Engineer: This site on an HTH asnC-type domain-containing protein mixes greasy side chains with a strand's polar backbone. How does a helical minibinder cover the one while satisfying the other?

The target is: MENITEQELELLRILQKNSRFDISELTERLNISRTSVYDKIKKLENEGYITHYAALIDPKKVGLNFTVIVNVSLISQRYDYVEEFTKHVASLSEVVEGYVTAGIFDYVLKVVVKDPEAFNEFIAKKLSVVPNISKVQSTFVMSYIKQSTVLSF

The starting binder is: GLKEELRALLEEADRLIAIIEEMIKKIPGQEEAEANTAELKAQVQEIWRKLDGADDYELKKMIYQSQGIIFDLKFIKAQLERQ

Here is the predicted structure of the unmutated complex.
């Protein structure tokens, strides 16, 4: 962390919890001027410490009530087949997270849809058409025990 | 209730398995689909065995497990239909 100050780290800690900040609160907590707070935030954005701002949405409130963890094994590990799978899956809006994993399965996908029928359509029409899939294992998410974007540093 | 809901899902899974097994007989070279179906079949059979002794929490979990199995069976069926 040689290129970042402790004040900038503290600003990141605050912003990751709620980026709709009160400038007066930040100037008091960090003991710096308003201009300095804005300059530091701009630096953190420009240097890539802050990648983007987004609202976190409760999926249930927008009718997306069904979350499934989909584990995928591929038939072949040839680079061109793996690349094609990755490209195709990355284009699917139902897939909100996807991981290349080093375990029994090659990929783990988090799929969010409105109901089980929408998931059937996803499986039958969008995922099954992808060549090179050996096995799929679908695990329904019953509930979350934790869901946090907050990093500890 | 929960047992009746689970039985319905397990019966649907059994019907899908039977359909898939017939499809596999008609399509050569389906060793992967056959192995994957057999694994899901074993899971369905284990849930059938546990059904009568399960409490409400276990039944709810088995319902979710059965839904996942049905999704995986539908994936296999859809893959076979493209052959």
């Amino acid at each position: 962390m040689e290129n970042i100050t402790e004040q900038e780290l503290e600003l990141l800690r605050i912003l990751q919890k709620n980026s709709r900040f009160d400038i007066s609160e930040l100037t008091e907590r960090l003991n710096i001027s308003r201009t300095s707070v804005y300059d530091k935030i701009k630096k953190l954005e420009n240097e890539g410490y802050i990648t983007h701002y987004a609202a976190l949405i409760d999926p249930k409130k927008v009718g997306l009530n069904f979350t499934v963890i989909v584990n995928v094994s591929l038939i072949s590990q040839r680079y061109d087949y793996v690349e094609e799978f990755t490209k195709h899956v990355a284009s699917l809006s139902e897939v909100v997270e996807g991981y290349v994993t080093a375990g029994i399965f090659d990929y783990v996908l988090k799929v969010v849809v409105k109901d089980p029928e929408a998931f059937n359509e996803f499986i039958a029409k969008k995922l099954s058409v992808v060549p090179n899939i050996s096995k799929v294992q679908s695990t329904f998410v019953m509930s979350y025990i934790k869901q946090s974007t907050v990093l500890s540093f | 209730g929960l047992k009746e809901e689970l039985r319905a899902l397990l019966e649907e899974a059994d019907r899908l398995i039977a359909i898939i097994e017939e499809m596999i007989k008609k399509i050569p070279g389906q060793e992967e689909a056959e192995a994957n179906t057999a694994e899901l079949k074993a899971q369905v059979q284990e849930i059938w065995r546990k059904l009568d002794g399960a409490d409400d929490y276990e039944l709810k979990k088995m319902i979710y497990q059965s839904q996942g199995i049905i999704f995986d069976l539908k994936f296999i069926k859809a893959q076979l239909e493209r052959q």

Analyst: The structures and binding effects here are all model predictions, so experiments might show something different.

Engineer: What does E32→I do in the binder's second helix?

Analyst: It is predicted to improve binding. Glutamate hydrogen-bonds to target S134, whereas isoleucine rests against it. Nonpolar contact may suit this spot better than a charge that must shed water. I32 joins the baseline.

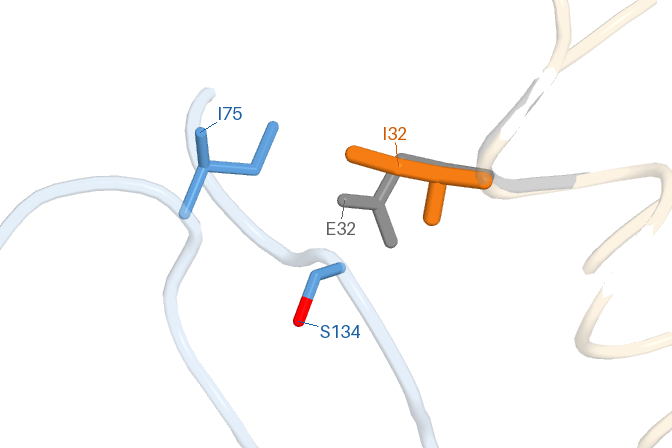
E32→I beside target I75 and S134, with the old side chain gray, the new one orange and target residues blue. Each close-up shows one of several predicted models, with close polar atoms joined by dashes; the discussion ignores those that don't recur across predictions.

Engineer: And N36→Q, one turn along?

Analyst: That is predicted to impair binding. Both amides touch target K135, but the backbone hydrogen bond moves from target S134 to V136, and binder A78 loses contact with target A124. The extra length may shift how the binder sits, and N36 stays.

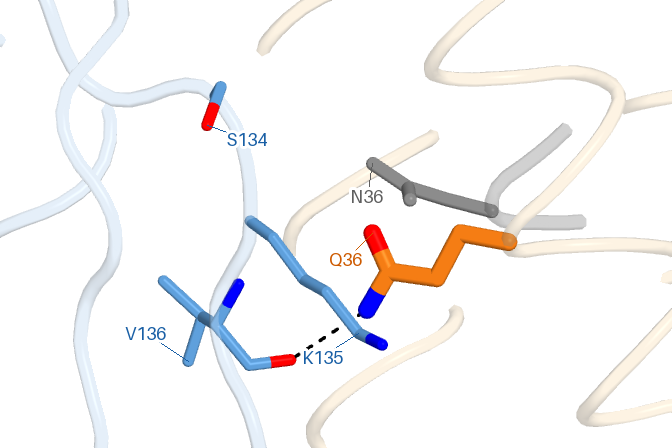
N36→Q with target S134, K135 and V136.

Engineer: What about F75→T in the third helix?

Analyst: The edit is predicted to destabilize the complex severely. Phenylalanine nestles among target I123, L127, S128, I133 and V136. A small, polar threonine probably cannot fill that mostly hydrophobic pocket, though the variant's placement is too uncertain to describe new contacts. The baseline keeps F75.

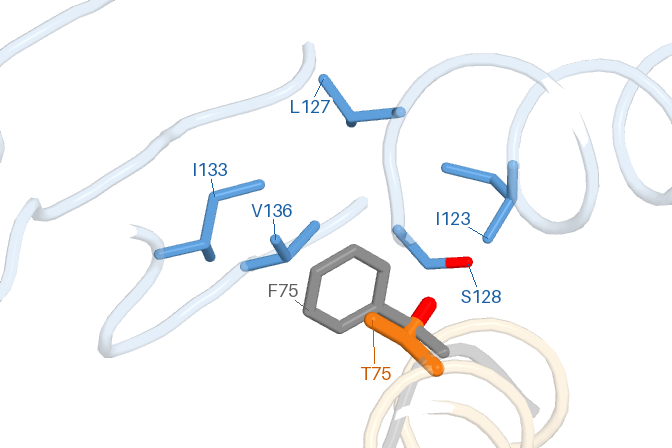
F75→T with target I123, L127, S128, I133 and V136.

Engineer: How does A8→G in the first helix compare?

Analyst: Predicted binding is essentially unchanged. Neither residue makes lasting contact with the target, and any cost of glycine's flexibility does not show. A8 remains.

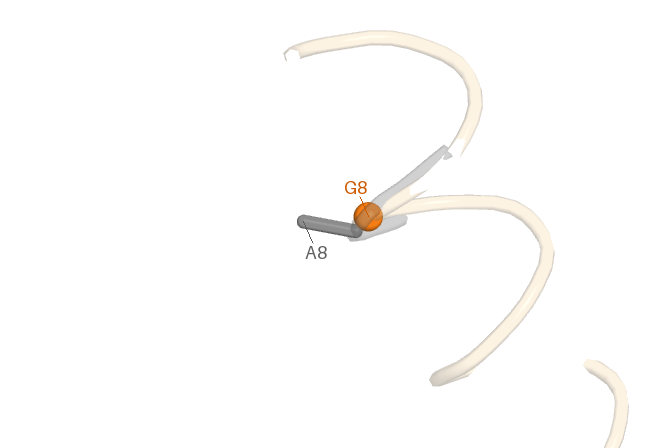
A8→G, with no target residue near enough to draw.

Engineer: Back in the third helix, what does K61→Q do?

Analyst: The complex is predicted to be about as stable. Either side chain lies against target M142, suggesting that this contact does not need the positive charge. K61 is retained.

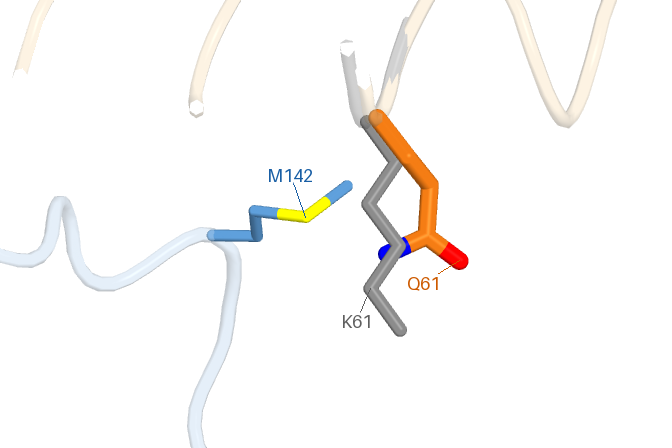
K61→Q beside target M142.

Engineer: And A78→G, toward that helix's end?

Analyst: This is predicted to destabilize the complex. Alanine's methyl group sits on target A124, while glycine only grazes target S128. Lost packing, a looser helix or both could be responsible. A78 stays.

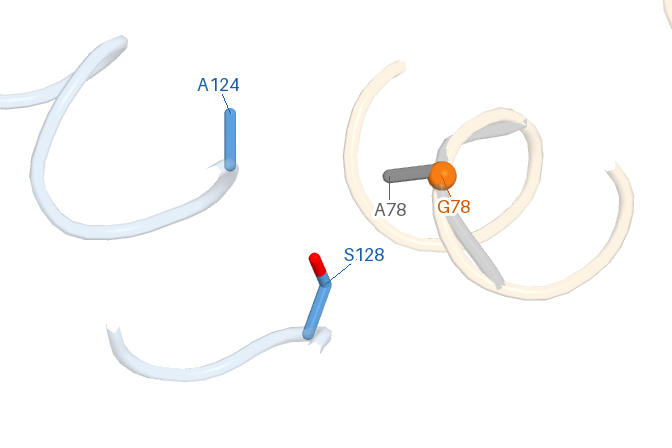
A78→G with target A124 and S128.

Engineer: What happens with Q67→F, midway along the helix?

Analyst: It is predicted to improve binding. Both residues contact target F140, but an aromatic ring is plausibly a better partner for that ring than a polar amide is. The baseline now carries I32 and F67.

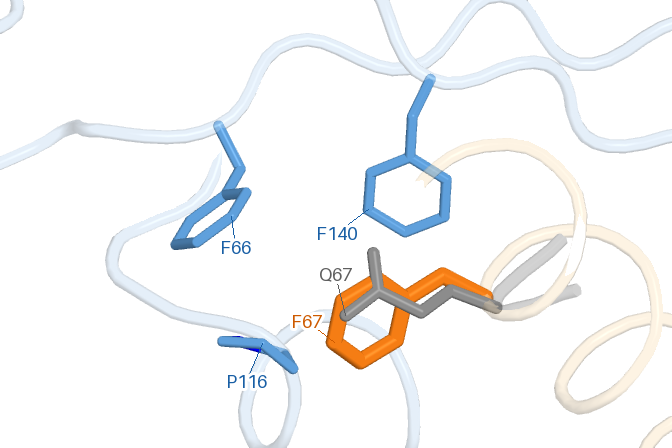
Q67→F with target F66, P116 and F140.

Engineer: How about F71→L, a turn further on?

Analyst: Leucine is predicted to impair binding. It keeps phenylalanine's contacts with target F119, I123 and F140, but trades P116 and N120 for S138. Binder K74 also gains packing and a hydrogen bond with target N120. The branched shape may fit less well, though the contacts give no clear cause. The edit is dropped.

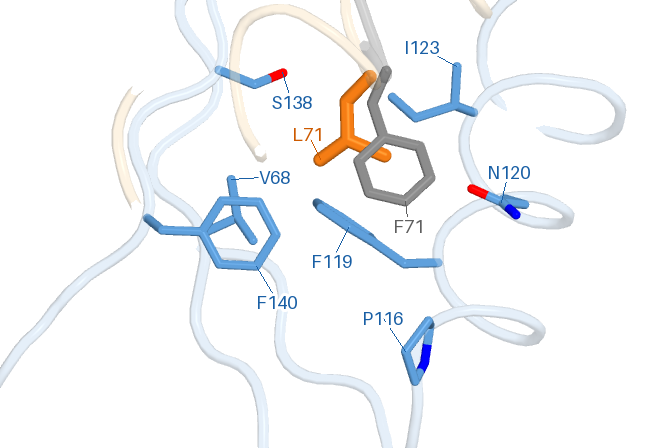
F71→L among target P116, F119, N120, I123, S138 and F140.

Engineer: What comes of Q79→R, near the binder's C-terminus?

Analyst: Little change in binding is predicted. Glutamine hydrogen-bonds to the backbone of target I133, and arginine also reaches the backbone of target S128, V130 and P131. The cost of desolvating and ordering a long, charged side chain may cancel that gain. Q79 remains.

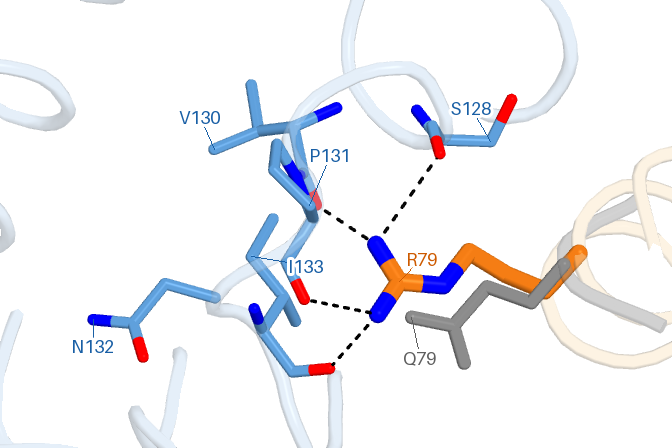
Q79→R with target S128, V130, P131 and I133.

Engineer: And K74→Y in the same helix?

Analyst: Predicted stability holds level. Lysine only brushes target N120, tyrosine packs against it, and binder D72 gains contact with target V136. These additions seem to count for little, and the baseline keeps K74.

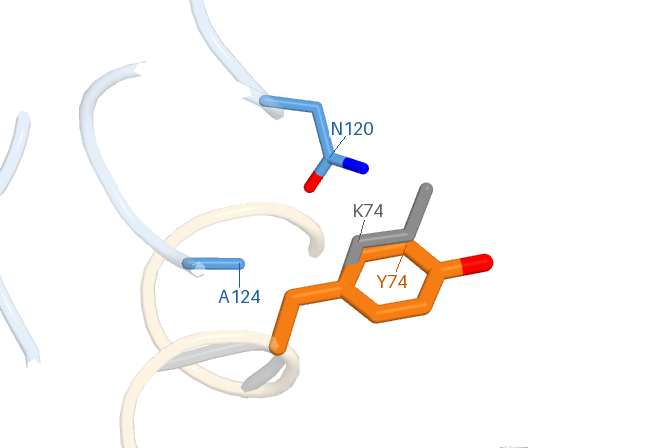
K74→Y with target N120 and A124.

Engineer: What does F71→A do?

Analyst: Alanine is predicted to stabilize the complex. It touches only target F119, giving up P116, N120, I123 and F140. Elsewhere, binder Y57 gains contact with target M142, binder Y64 with target F66, and binder D72 with target V136. Perhaps a very small residue lets the whole helix settle, whereas leucine sacrifices the ring's fit without freeing enough room. A71 joins I32 and F67 in the baseline.

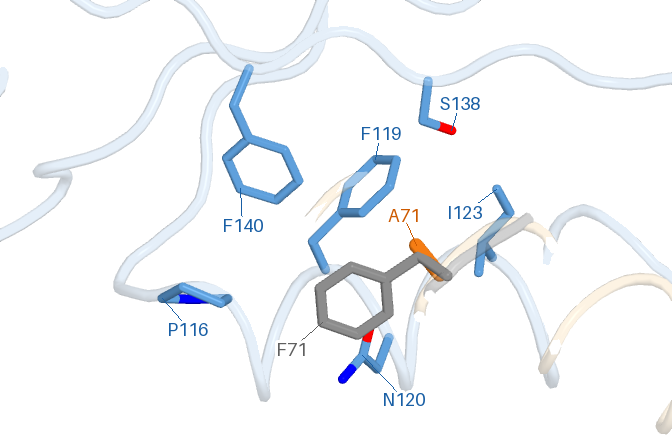
F71→A among target P116, F119, N120, I123, S138 and F140.

Engineer: And next door, D72→L?

Analyst: That is predicted to impair binding greatly. Leucine still lies along target V136, Q137 and S138, but cannot make aspartate's hydrogen bonds to the backbone and side chain of S138. Binder N36 also loses its packing against target K135. Covering the strand's polar groups without partnering them is probably costly, and D72 stays.

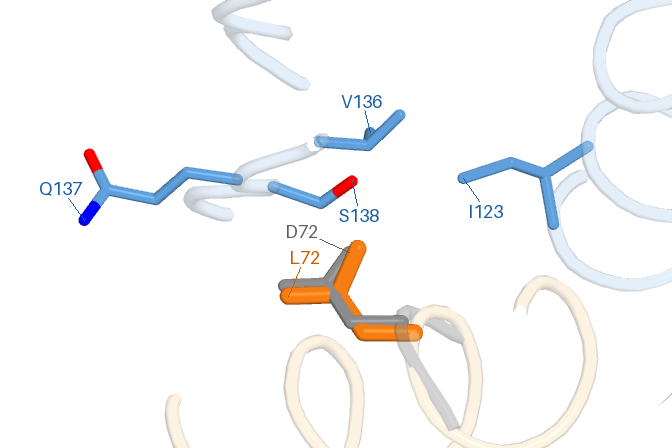
D72→L with target I123, V136, Q137 and S138.

Engineer: What about K60→T, early in the third helix?

Analyst: The variant is predicted to bind much like the baseline. Lysine leans on target M142, which threonine scarcely reaches, so this contact appears dispensable. K60 is kept.

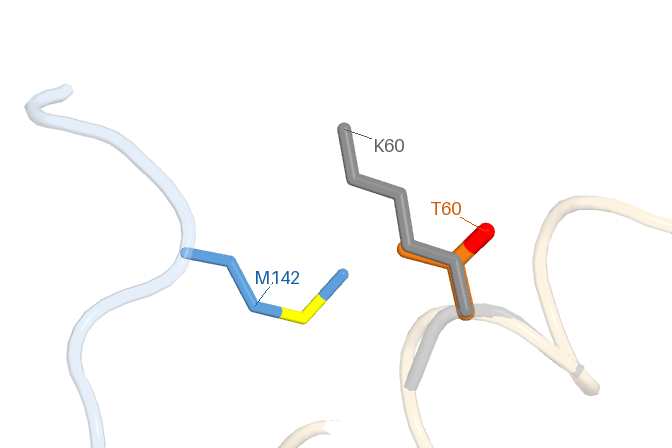
K60→T beside target M142.

Engineer: How does G68→V, in the middle of that helix, fare?

Analyst: It is predicted to destabilize the complex. Glycine just skims target S138 and F140, while valine presses against both, plus F66 and the target's own V68. Binder F67 switches from target F140 to F66, and binder Y64 loses target V141 and M142. The added bulk seems to displace its neighbors. G68 stays.

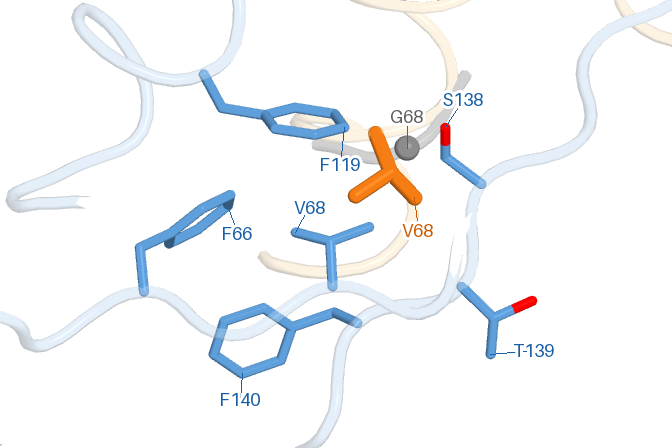
Binder G68→V with target F66, V68, S138 and F140.

Engineer: And F67→W beside it?

Analyst: No appreciable shift in binding is predicted. Tryptophan keeps the contacts with target P116 and F140 and adds target F66, which binder Y64 loses. The larger ring may simply redistribute the packing. F67 remains.

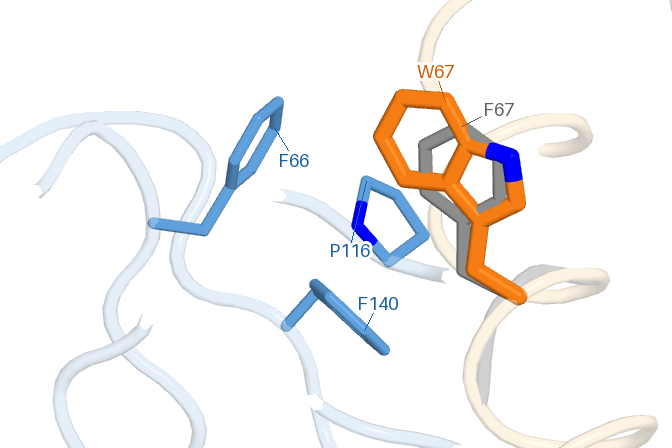
F67→W with target F66, P116 and F140.

Engineer: What about K74→G?

Analyst: Predicted stability is about the same. Lysine rests on target N120 in this baseline, and glycine makes only glancing contact with target A124. Together with the tyrosine variant, this suggests that the side chain contributes little. K74 stays.

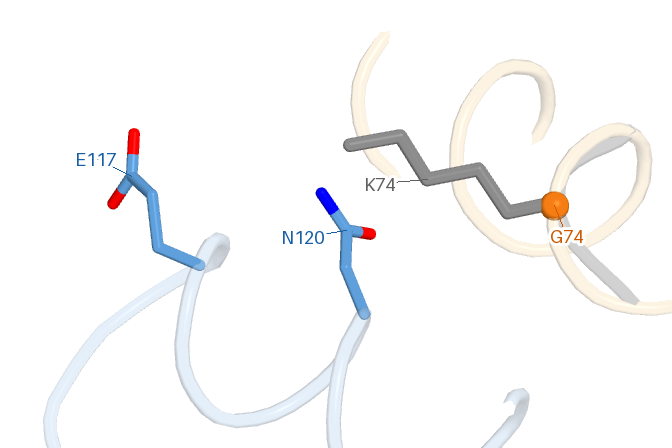
K74→G with target E117 and N120.

Engineer: Which design comes out best overall?

Analyst: The one combining E32→I, Q67→F and F71→A, which together are predicted to improve binding greatly over the start. Its interface is modelled with confidence.

Its sequence is: GLKEELRALLEEADRLIAIIEEMIKKIPGQEIAEANTAELKAQVQEIWRKLDGADDYELKKMIYQSFGIIADLKFIKAQLERQ

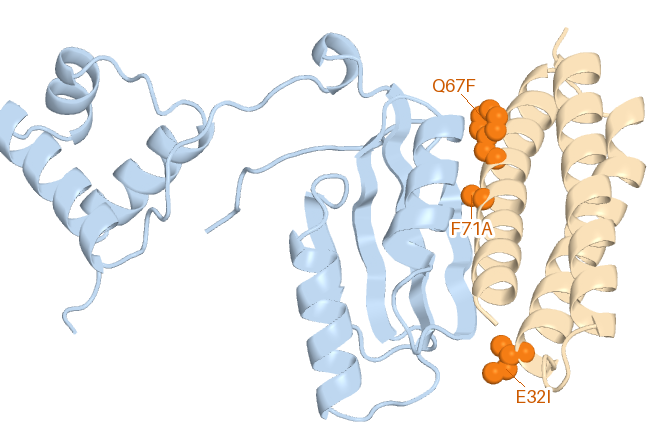
The whole final complex, with the target pale blue, the binder pale orange and the side chains that differ from the start as orange spheres.

Engineer: So what does this target want from a binder?

Analyst: The predictions favor two anchors on the binder: a large hydrophobic F75 in the pocket around target I123 and V136, and D72 accepting hydrogen bonds from target S138. Around them, they favor nonpolar I32, the short amide of N36, the methyl group of A78, and an aromatic ring at binder position 67 against target F140. Where the binder's helix passes close to the target, small residues do best, with glycine at 68 and alanine at 71.

Binder positions 8, 60, 61, 74 and 79 tolerate the replacements tried. The predictions argue against a small polar residue at 75, a nonpolar one at 72, a longer amide at 36, glycine at 78, and branched bulk at 68 or 71, even when it brings new contacts.